Recognition of a Flavobacterium DUF4168 protein by a helical minibinder

A lysine stood out from one helix of the target, a DUF4168 domain-containing protein from Flavobacterium, offering both a charged tip and a hydrocarbon stem. Around it lay threonines, aliphatic side chains and other charged residues. All structures and binding changes described here were computed, and none was measured at the bench.

Target sequence: MKNFLVVGILFFSLVSFAQKTTQATLTSPQTTKSAGIDVKKVESNLEELSTVLTLTEQQRESFKELFTTKYRLLNEATGGSEERKEIIYQTIARKIEASIPADQFEKLKANKEVFHNITH

Starting binder sequence: SSFYAFLFFNFNHRNNFNLDLEVEVRLALRNGDDDDDDVREIRAAYRRLERDMEEMRRAVRRGDEAALEETAERIQREYERIERLLERRRA

This is the structural model for those sequences.
């Protein structure tokens, strides 16, 4: 019976999130902004991350979405200020830090080439 | 274990929606004057959101159902408040 209460929390969260995404998807979720989305770049980020960390399937899906969002935001920032791009880099780095244990994040940060490539 | 992984996945899956808001907040705080009441309000709300998101991650790791409920409600309210503050500032 405790699983029912936790399932209710998850369902409530999904419904609230779905309400906001439903408003966003009334105009079709087909990416008219897909011009900047590069599946190869996202897969390259995942490949590089995988050289440093062992990812579960769920972690891989989460990072795939994160990197997809990164390239969308960077593409939307094209022609914009370097300040916006810098903020995107910092935000991605913070999301990665929040997604893994601290010892794994330190290991990732120590690989400066990989860390640069997955945050930029 | 699998339940924890399911919760972790769902929480991280929602990060995509939150990233747009977070970028706009951080840009507003970078460009804003500390003497601006709206900037101070956004900063305070964002700090509360950051603390609540970290608390939620800890609650998921512990399997603490009561903390999950309380934290999720606070997070929802803080996101809504930040969105209103950002819209007010743009107007």
């Amino acid at each position: 019976m405790k699983n029912f209460l936790v399932v209710g929390i998850l369902f409530f969260s999904l419904v609230s999130f779905a309400q906001k995404t439903t408003q966003a998807t009334l105009t079709s979720p087909q990416t008219t902004k897909s011009a900047g989305i590069d599946v190869k770049k996202v897969e390259s980020n995942l490949e590089e991350l995988s050289t440093v960390l062992t990812l579960t399937e769920q972690q891989r899906e989460s990072f795939k979405e994160l990197f997809t969002t990164k390239y969308r935001l960077l593409n939307e920032a094209t022609g914009g200020s370097e300040e916006r791009k810098e903020i995107i880099y910092q935000t991605i780095a913070r999301k990665i830090e929040a997604s893994i244990p601290a010892d794994q994040f330190e290991k990732l940060k120590a690989n400066k080439e990989v860390f640069h490539n997955i945050t930029h | 274990s699998s339940f924890y992984a399911f919760l972790f996945f769902n929480f991280n899956h929602r990060n995509n929606f939150n990233l747009d808001l977070e970028v706009e907040v951080r840009l507003a705080l970078r460009n804003g004057d500390d003497d601006d009441d709206d900037v101070r309000e956004i900063r305070a709300a964002y700090r509360r959101l950051e603390r609540d998101m970290e608390e939620m991650r800890r609650a998921v790791r512990r399997g603490d159902e009561a903390a999950l409920e309380e934290t999720a409600e606070r997070i929802q309210r803080e996101y809504e408040r930040i969105e209103r503050l950002l819209e007010r500032r743009r107007a």

The 91-residue binder initially met the target mostly through its first helix, with Leu19 and Glu22 against that lysine, target Lys95. Every mutation was in the binder, and each variant was built on and compared with the current lead, the best design to that point.

The first variant changed Leu7 to Gly, Phe9 to Tyr and Asp20 to Pro, all in the first helix. Leu7 had rested on target Leu10 and Phe9 on target Gln58, while Asp20 had paired with target Arg72. It was expected to be a stronger binder and became the current lead. In a shifted pose, Gly7 lost contact, Tyr9 grazed target Ser62, Pro20 lay against target Thr69 and Leu73, and binder Asn15 gained hydrogen bonds to target Lys95. Nonpolar packing may have helped, but the three effects could not be separated here.

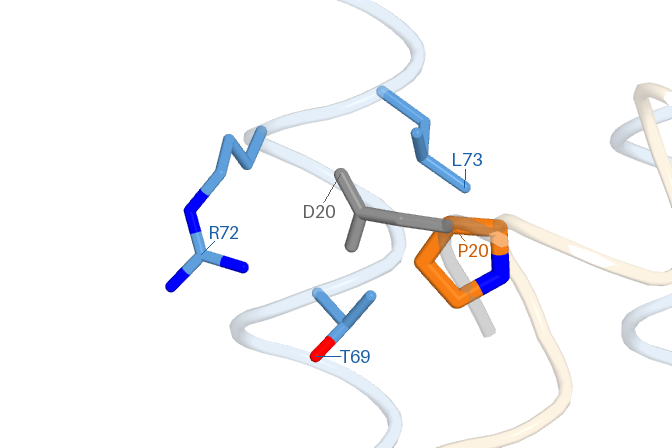
Asp20 to Pro beside target Thr69, Arg72 and Leu73, with the old side chain gray, the new one orange and target residues blue. These views use one predicted model apiece and draw its polar contacts as dashes; only those that persist from model to model count as bonds in the text.

Glu24 to Asp shortened a first-helix residue that formed a salt bridge with target Arg84. A weaker binder was predicted. The bridge survived but the pose moved, perhaps to accommodate the shorter reach.

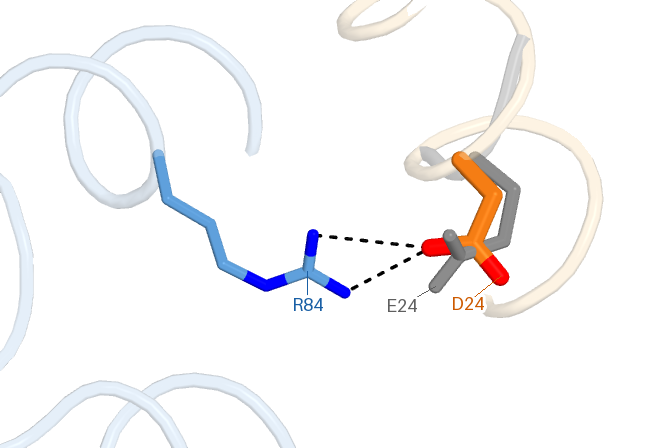
Glu24 to Asp with target Arg84, the old binder overlaid on the new pose.

Leu27 to Pro replaced a side chain nestled against target Glu83, Arg84 and Ile87. This variant was expected to be a much weaker binder, and no reliable pose emerged. Proline lacks a backbone amide hydrogen and probably disrupted the helix here, besides removing leucine's packing.

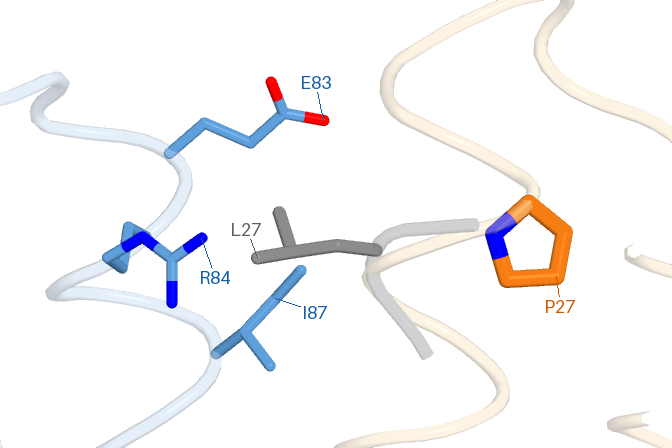
Leu27 to Pro with target Glu83, Arg84 and Ile87, the variant overlaid on the earlier pose.

Glu69 to Gln neutralized a third-helix residue with no stable target contact in the current lead. The prediction was for weaker binding. The pose changed and Gln69 brushed target Leu10, which did not explain the loss.

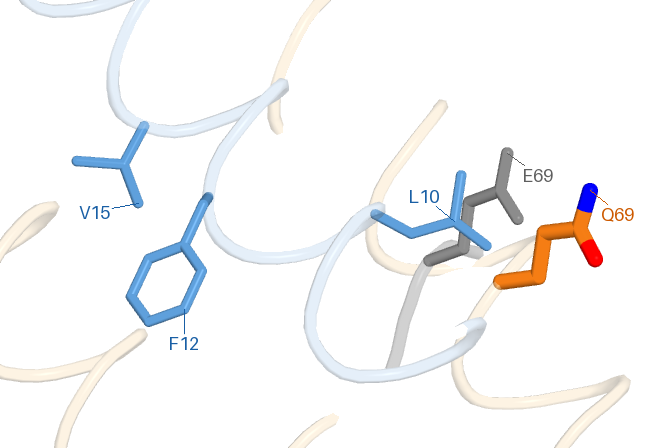
Glu69 to Gln near target Leu10, Phe12 and Val15.

Glu24 to Met put an uncharged side chain in place of the partner of target Arg84. The variant was expected to bind more weakly. Met24 found no lasting contact, and the backbone of binder Asn15 lost its hydrogen bond to target Lys95. Together with the aspartate result, this suggested that both charge and length mattered at position 24.

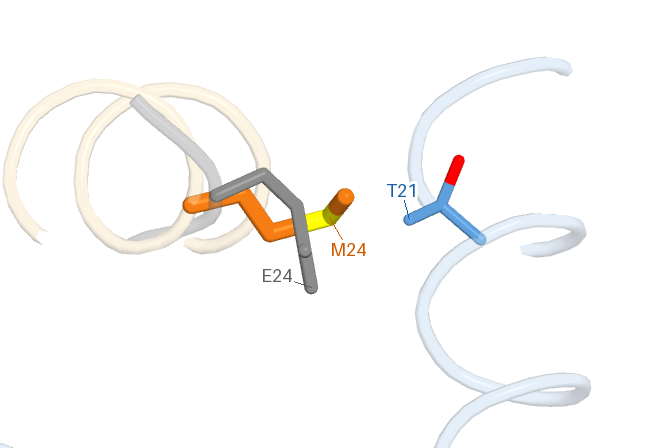
Glu24 to Met near target Thr21, the old binder overlaid on the new pose.

Binder Glu83 to Asp altered a third-helix residue that made no regular target contact. Predicted binding weakened. Asp83 was equally unengaged, but the pose shifted and a hydrogen bond from binder Asn15 to target Lys95 disappeared. Aspartate's low helix propensity may have contributed.

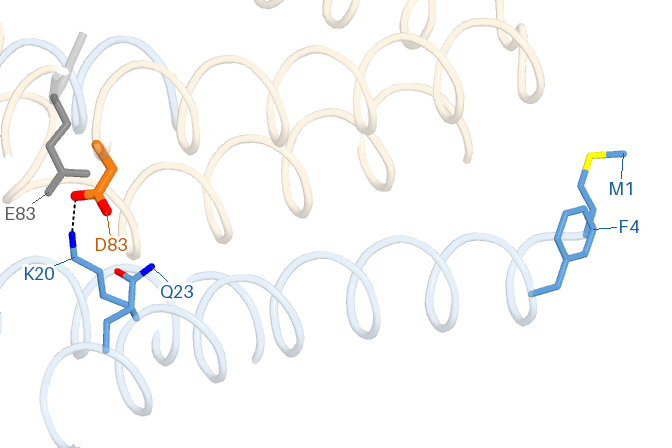
Binder Glu83 to Asp near target Met1, Phe4, Lys20 and Gln23.

Phe3 to Val trimmed a residue near the binder's amino terminus that had no steady partner on the target. Binding was expected to be about the same, and the lead was kept. Although the pose moved, Val3 also stayed free, consistent with a peripheral position.

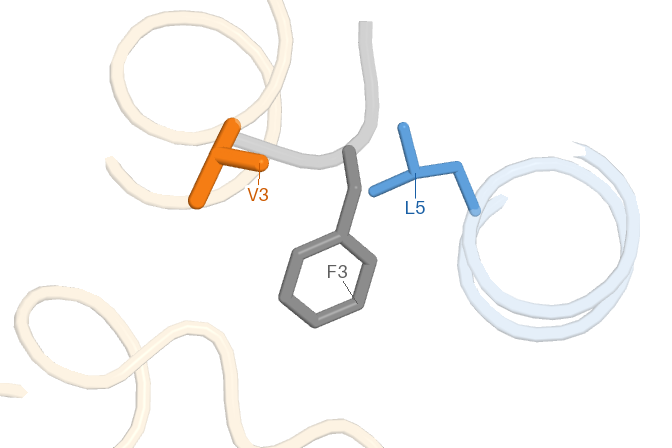
Phe3 to Val near target Leu5, the old binder overlaid on the new pose.

Ala44 to Arg added a long, charged side chain at a second-helix position out of contact with the target. The result was expected to be a much stronger binder and became the current lead. The pose shifted, yet Arg44 made no persistent target contact, so the contacts left the gain unexplained.

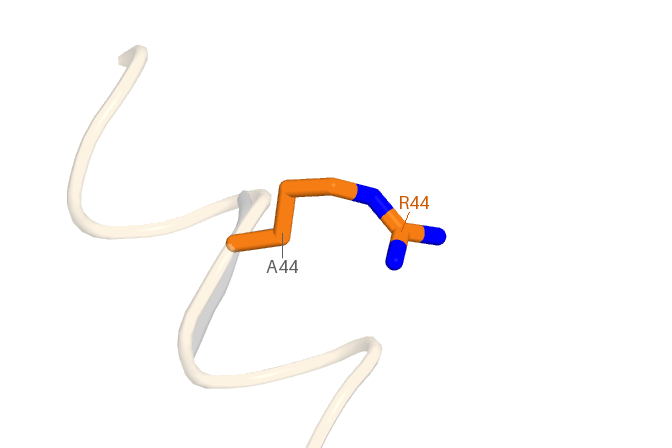
Ala44 to Arg, the old binder overlaid on the new pose, with no target residue close enough to draw.

His13 to Tyr, Leu19 to Trp and Arg26 to His came together in the first helix. His13 had hydrogen-bonded to target Glu65, Leu19 had sat among target Thr69, Leu73, Thr91, Ile92 and Lys95, and Arg26 had hydrogen-bonded to target Gln90 and Thr91. Much weaker binding was predicted. Tyr13 merely packed against its partner, His26 bonded to target Arg94 instead, and Trp19 additionally reached target Leu66 and Lys70. Crowding or lost hydrogen bonds could have been responsible.

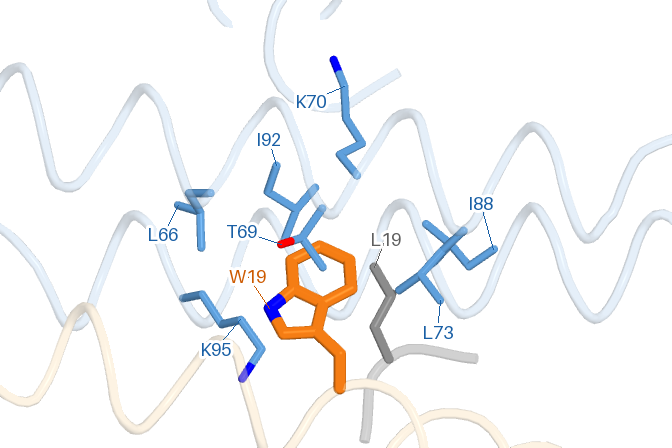
Leu19 to Trp among target Leu66, Thr69, Lys70, Leu73, Ile88, Ile92 and Lys95.

Tyr9 to Phe restored the original residue at a position now lying against target Gln58. This was expected to give a much weaker binder. The pose changed and Phe9 lost the contact. The hydroxyl may have suited these polar surroundings, although no specific hydrogen bond accounted for it.

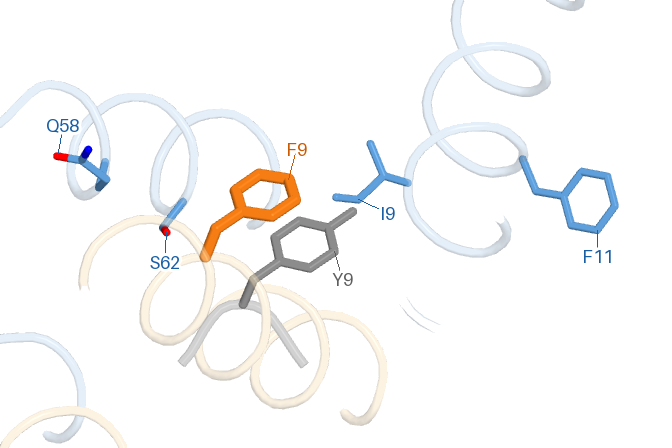
Tyr9 to Phe near target Ile9, Phe11, Gln58 and Ser62.

Ala5 to Val enlarged a first-helix residue that just reached target Gln58. Predicted binding fell sharply. Val5 lost that contact, and in the altered pose binder Glu22 lost a salt bridge to target Arg94. A bulkier, branched side chain may have fitted poorly here.

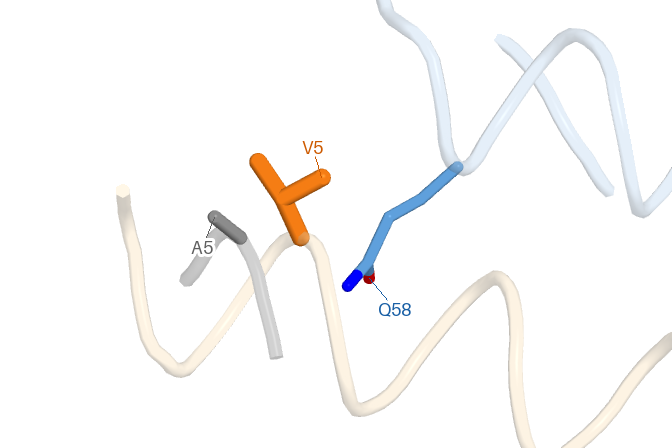
Ala5 to Val beside target Gln58.

Another variant combined Ala5 to Leu, Phe6 to Tyr and Leu68 to Glu. Ala5 had skimmed target Gln58, Phe6 had packed against target Val7, Leu10 and Phe11, and third-helix Leu68 had no firm target contact. A much weaker binder was expected. Leu5 kept the light contact, Glu68 made none, and Tyr6 left the nonpolar patch. That loss was a plausible cause, though not an isolated one.

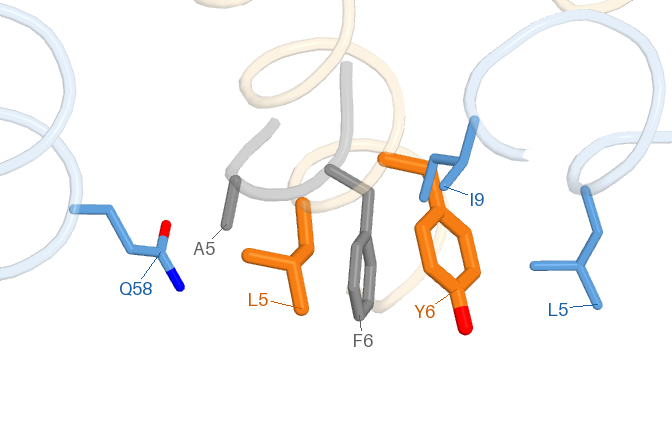
Phe6 to Tyr and Ala5 to Leu near target Leu5, Ile9 and Gln58, the old binder overlaid on the new pose.

Phe3 to Leu, Arg14 to Asp and Phe17 to Tyr changed three first-helix residues, of which only Phe17 touched the target, lightly at Thr25. The variant was predicted to bind far more weakly. None of the new residues held a contact, while binder Tyr9 left target Gln58 and binder His13 lost its bond to target Glu65. The effect seemed indirect and could not be assigned to one mutation.

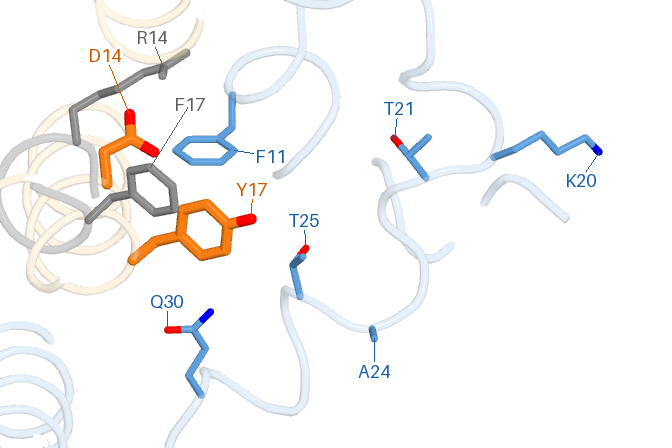
Phe17 to Tyr and Arg14 to Asp near target Phe11, Lys20, Thr21, Ala24, Thr25 and Gln30.

Phe8 to Met exchanged a first-helix ring without steady target contact for a flexible chain. Expected to be a stronger binder, this variant became the current lead. Met8 grazed target Ser99 and binder Asn16 gained a hydrogen bond to target Glu65, although binder Glu22 lost contact with target Thr91 and Arg94. Methionine may have let the helix settle more closely.

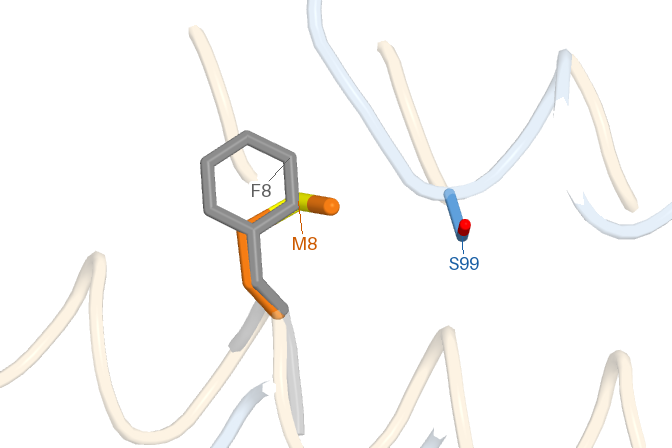
Phe8 to Met beside target Ser99, the old binder overlaid on the new pose.

Pro20 to Asp returned the starting residue to a position packed against target Thr69 and Leu73. The expectation was a much weaker binder. The salt bridge to target Arg72 reappeared, but the packing vanished and the pose shifted. A compact nonpolar ring apparently suited this spot better than an ion pair.

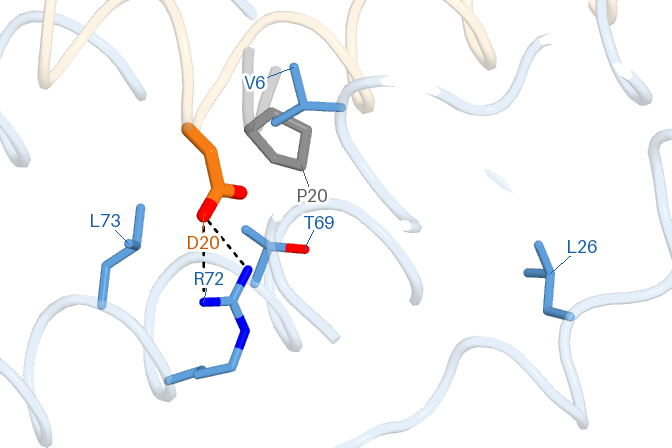
Pro20 to Asp with target Thr69, Arg72 and Leu73.

Binder Glu83 to Ala removed a carboxylate that now brushed target Thr25. Predicted binding was essentially unchanged, and the lead stayed. Ala83 lightly touched target Thr21 and Thr25. The charge thus seemed dispensable, and alanine, unlike the aspartate tried earlier, favors helices.

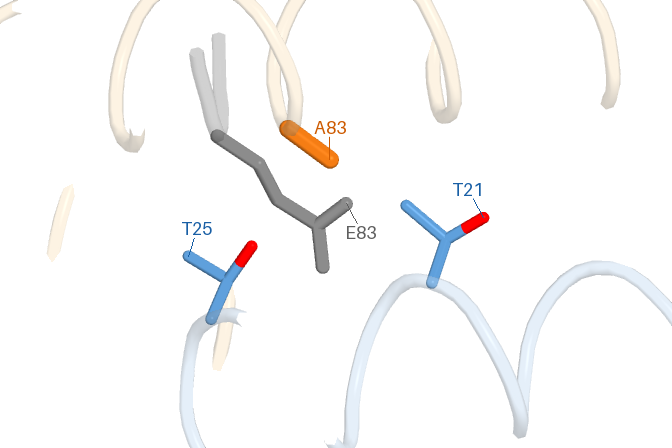
Binder Glu83 to Ala near target Thr21 and Thr25.

Leu19 to Tyr was joined by Glu83 to Arg and Glu87 to Asp in the binder's third helix. Leu19 had occupied its pocket beside target Lys95, Glu83 had grazed target Thr25, and Glu87 had been free. This combination was expected to be a far weaker binder. Tyr19 reached target Leu66 but lost target Thr91, the other two made no stable contact, and binder Asn15 lost its backbone bond to target Lys95. As with tryptophan, the ring may have been too large, but neither was tested alone.

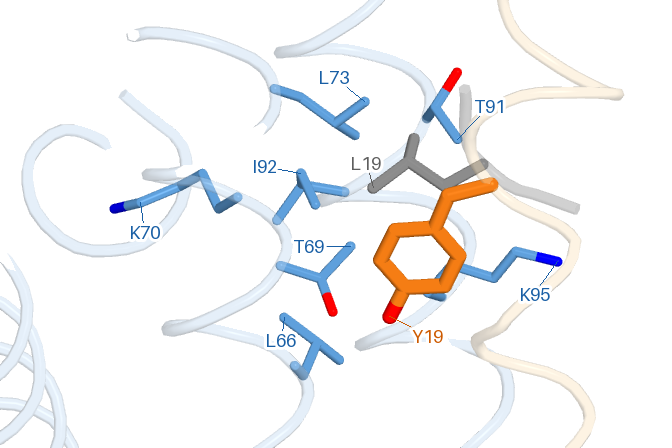
Leu19 to Tyr among target Leu66, Thr69, Lys70, Leu73, Thr91, Ile92 and Lys95.

Phe6 to Leu, Arg30 to Asn and Arg57 to Leu were made together. Phe6 had lain on target Phe11, Arg30 had paired with target Glu83 and packed on target Ile87, and second-helix Arg57 had hydrogen-bonded to the backbone of target Ala98. Binding was predicted to be much weaker. Leu6 and Leu57 lost contact, and Asn30 barely reached its former partners. New contacts by binder Asn18 and Glu22 apparently could not offset these combined losses.

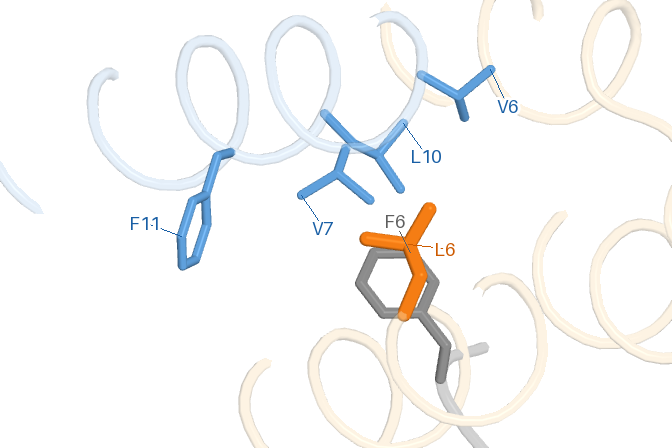
Phe6 to Leu near target Val6, Val7, Leu10 and Phe11.

The best design was the Phe8 to Met variant, which also carried Gly7, Tyr9, Pro20 and Arg44. Its interface was confidently modelled, and it was expected to be a much stronger binder than the start.

Final binder sequence: SSFYAFGMYNFNHRNNFNLPLEVEVRLALRNGDDDDDDVREIRRAYRRLERDMEEMRRAVRRGDEAALEETAERIQREYERIERLLERRRA

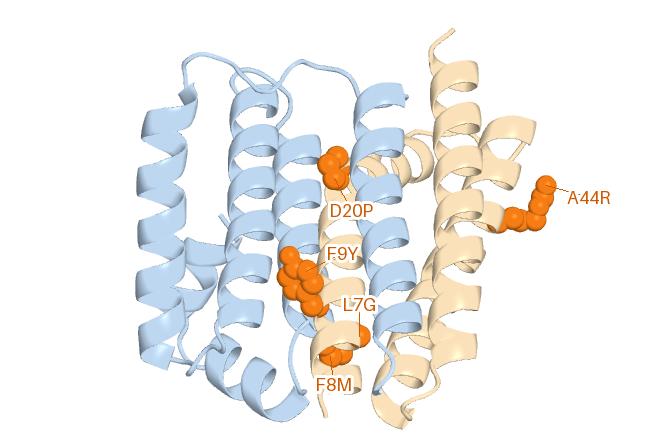
The final complex, target pale blue and binder pale orange, with side chains that differ from the start as orange spheres.

The predictions favored one main helix laying medium-sized nonpolar side chains, Leu19, Pro20, Val23 and Leu27, along target Thr69, Leu73, Ile87, Ile88, Thr91 and Ile92. Around this core, binder Asn15 and Glu22 engaged target Lys95, binder His13 and Asn16 bonded to target Glu65, and binder Arg26 and Arg30 reached target Gln90 and Glu83, respectively. Single mutations supported a full-length glutamate at binder position 24 facing target Arg84, tyrosine at 9, small alanine at 5, methionine at 8 and, for reasons unexplained, arginine at 44. The predictions disfavored proline at 27 and aspartate at 20 or 83. Less certainly, since these came only in combinations, they argued against aromatic rings at 19 and against replacing Phe6.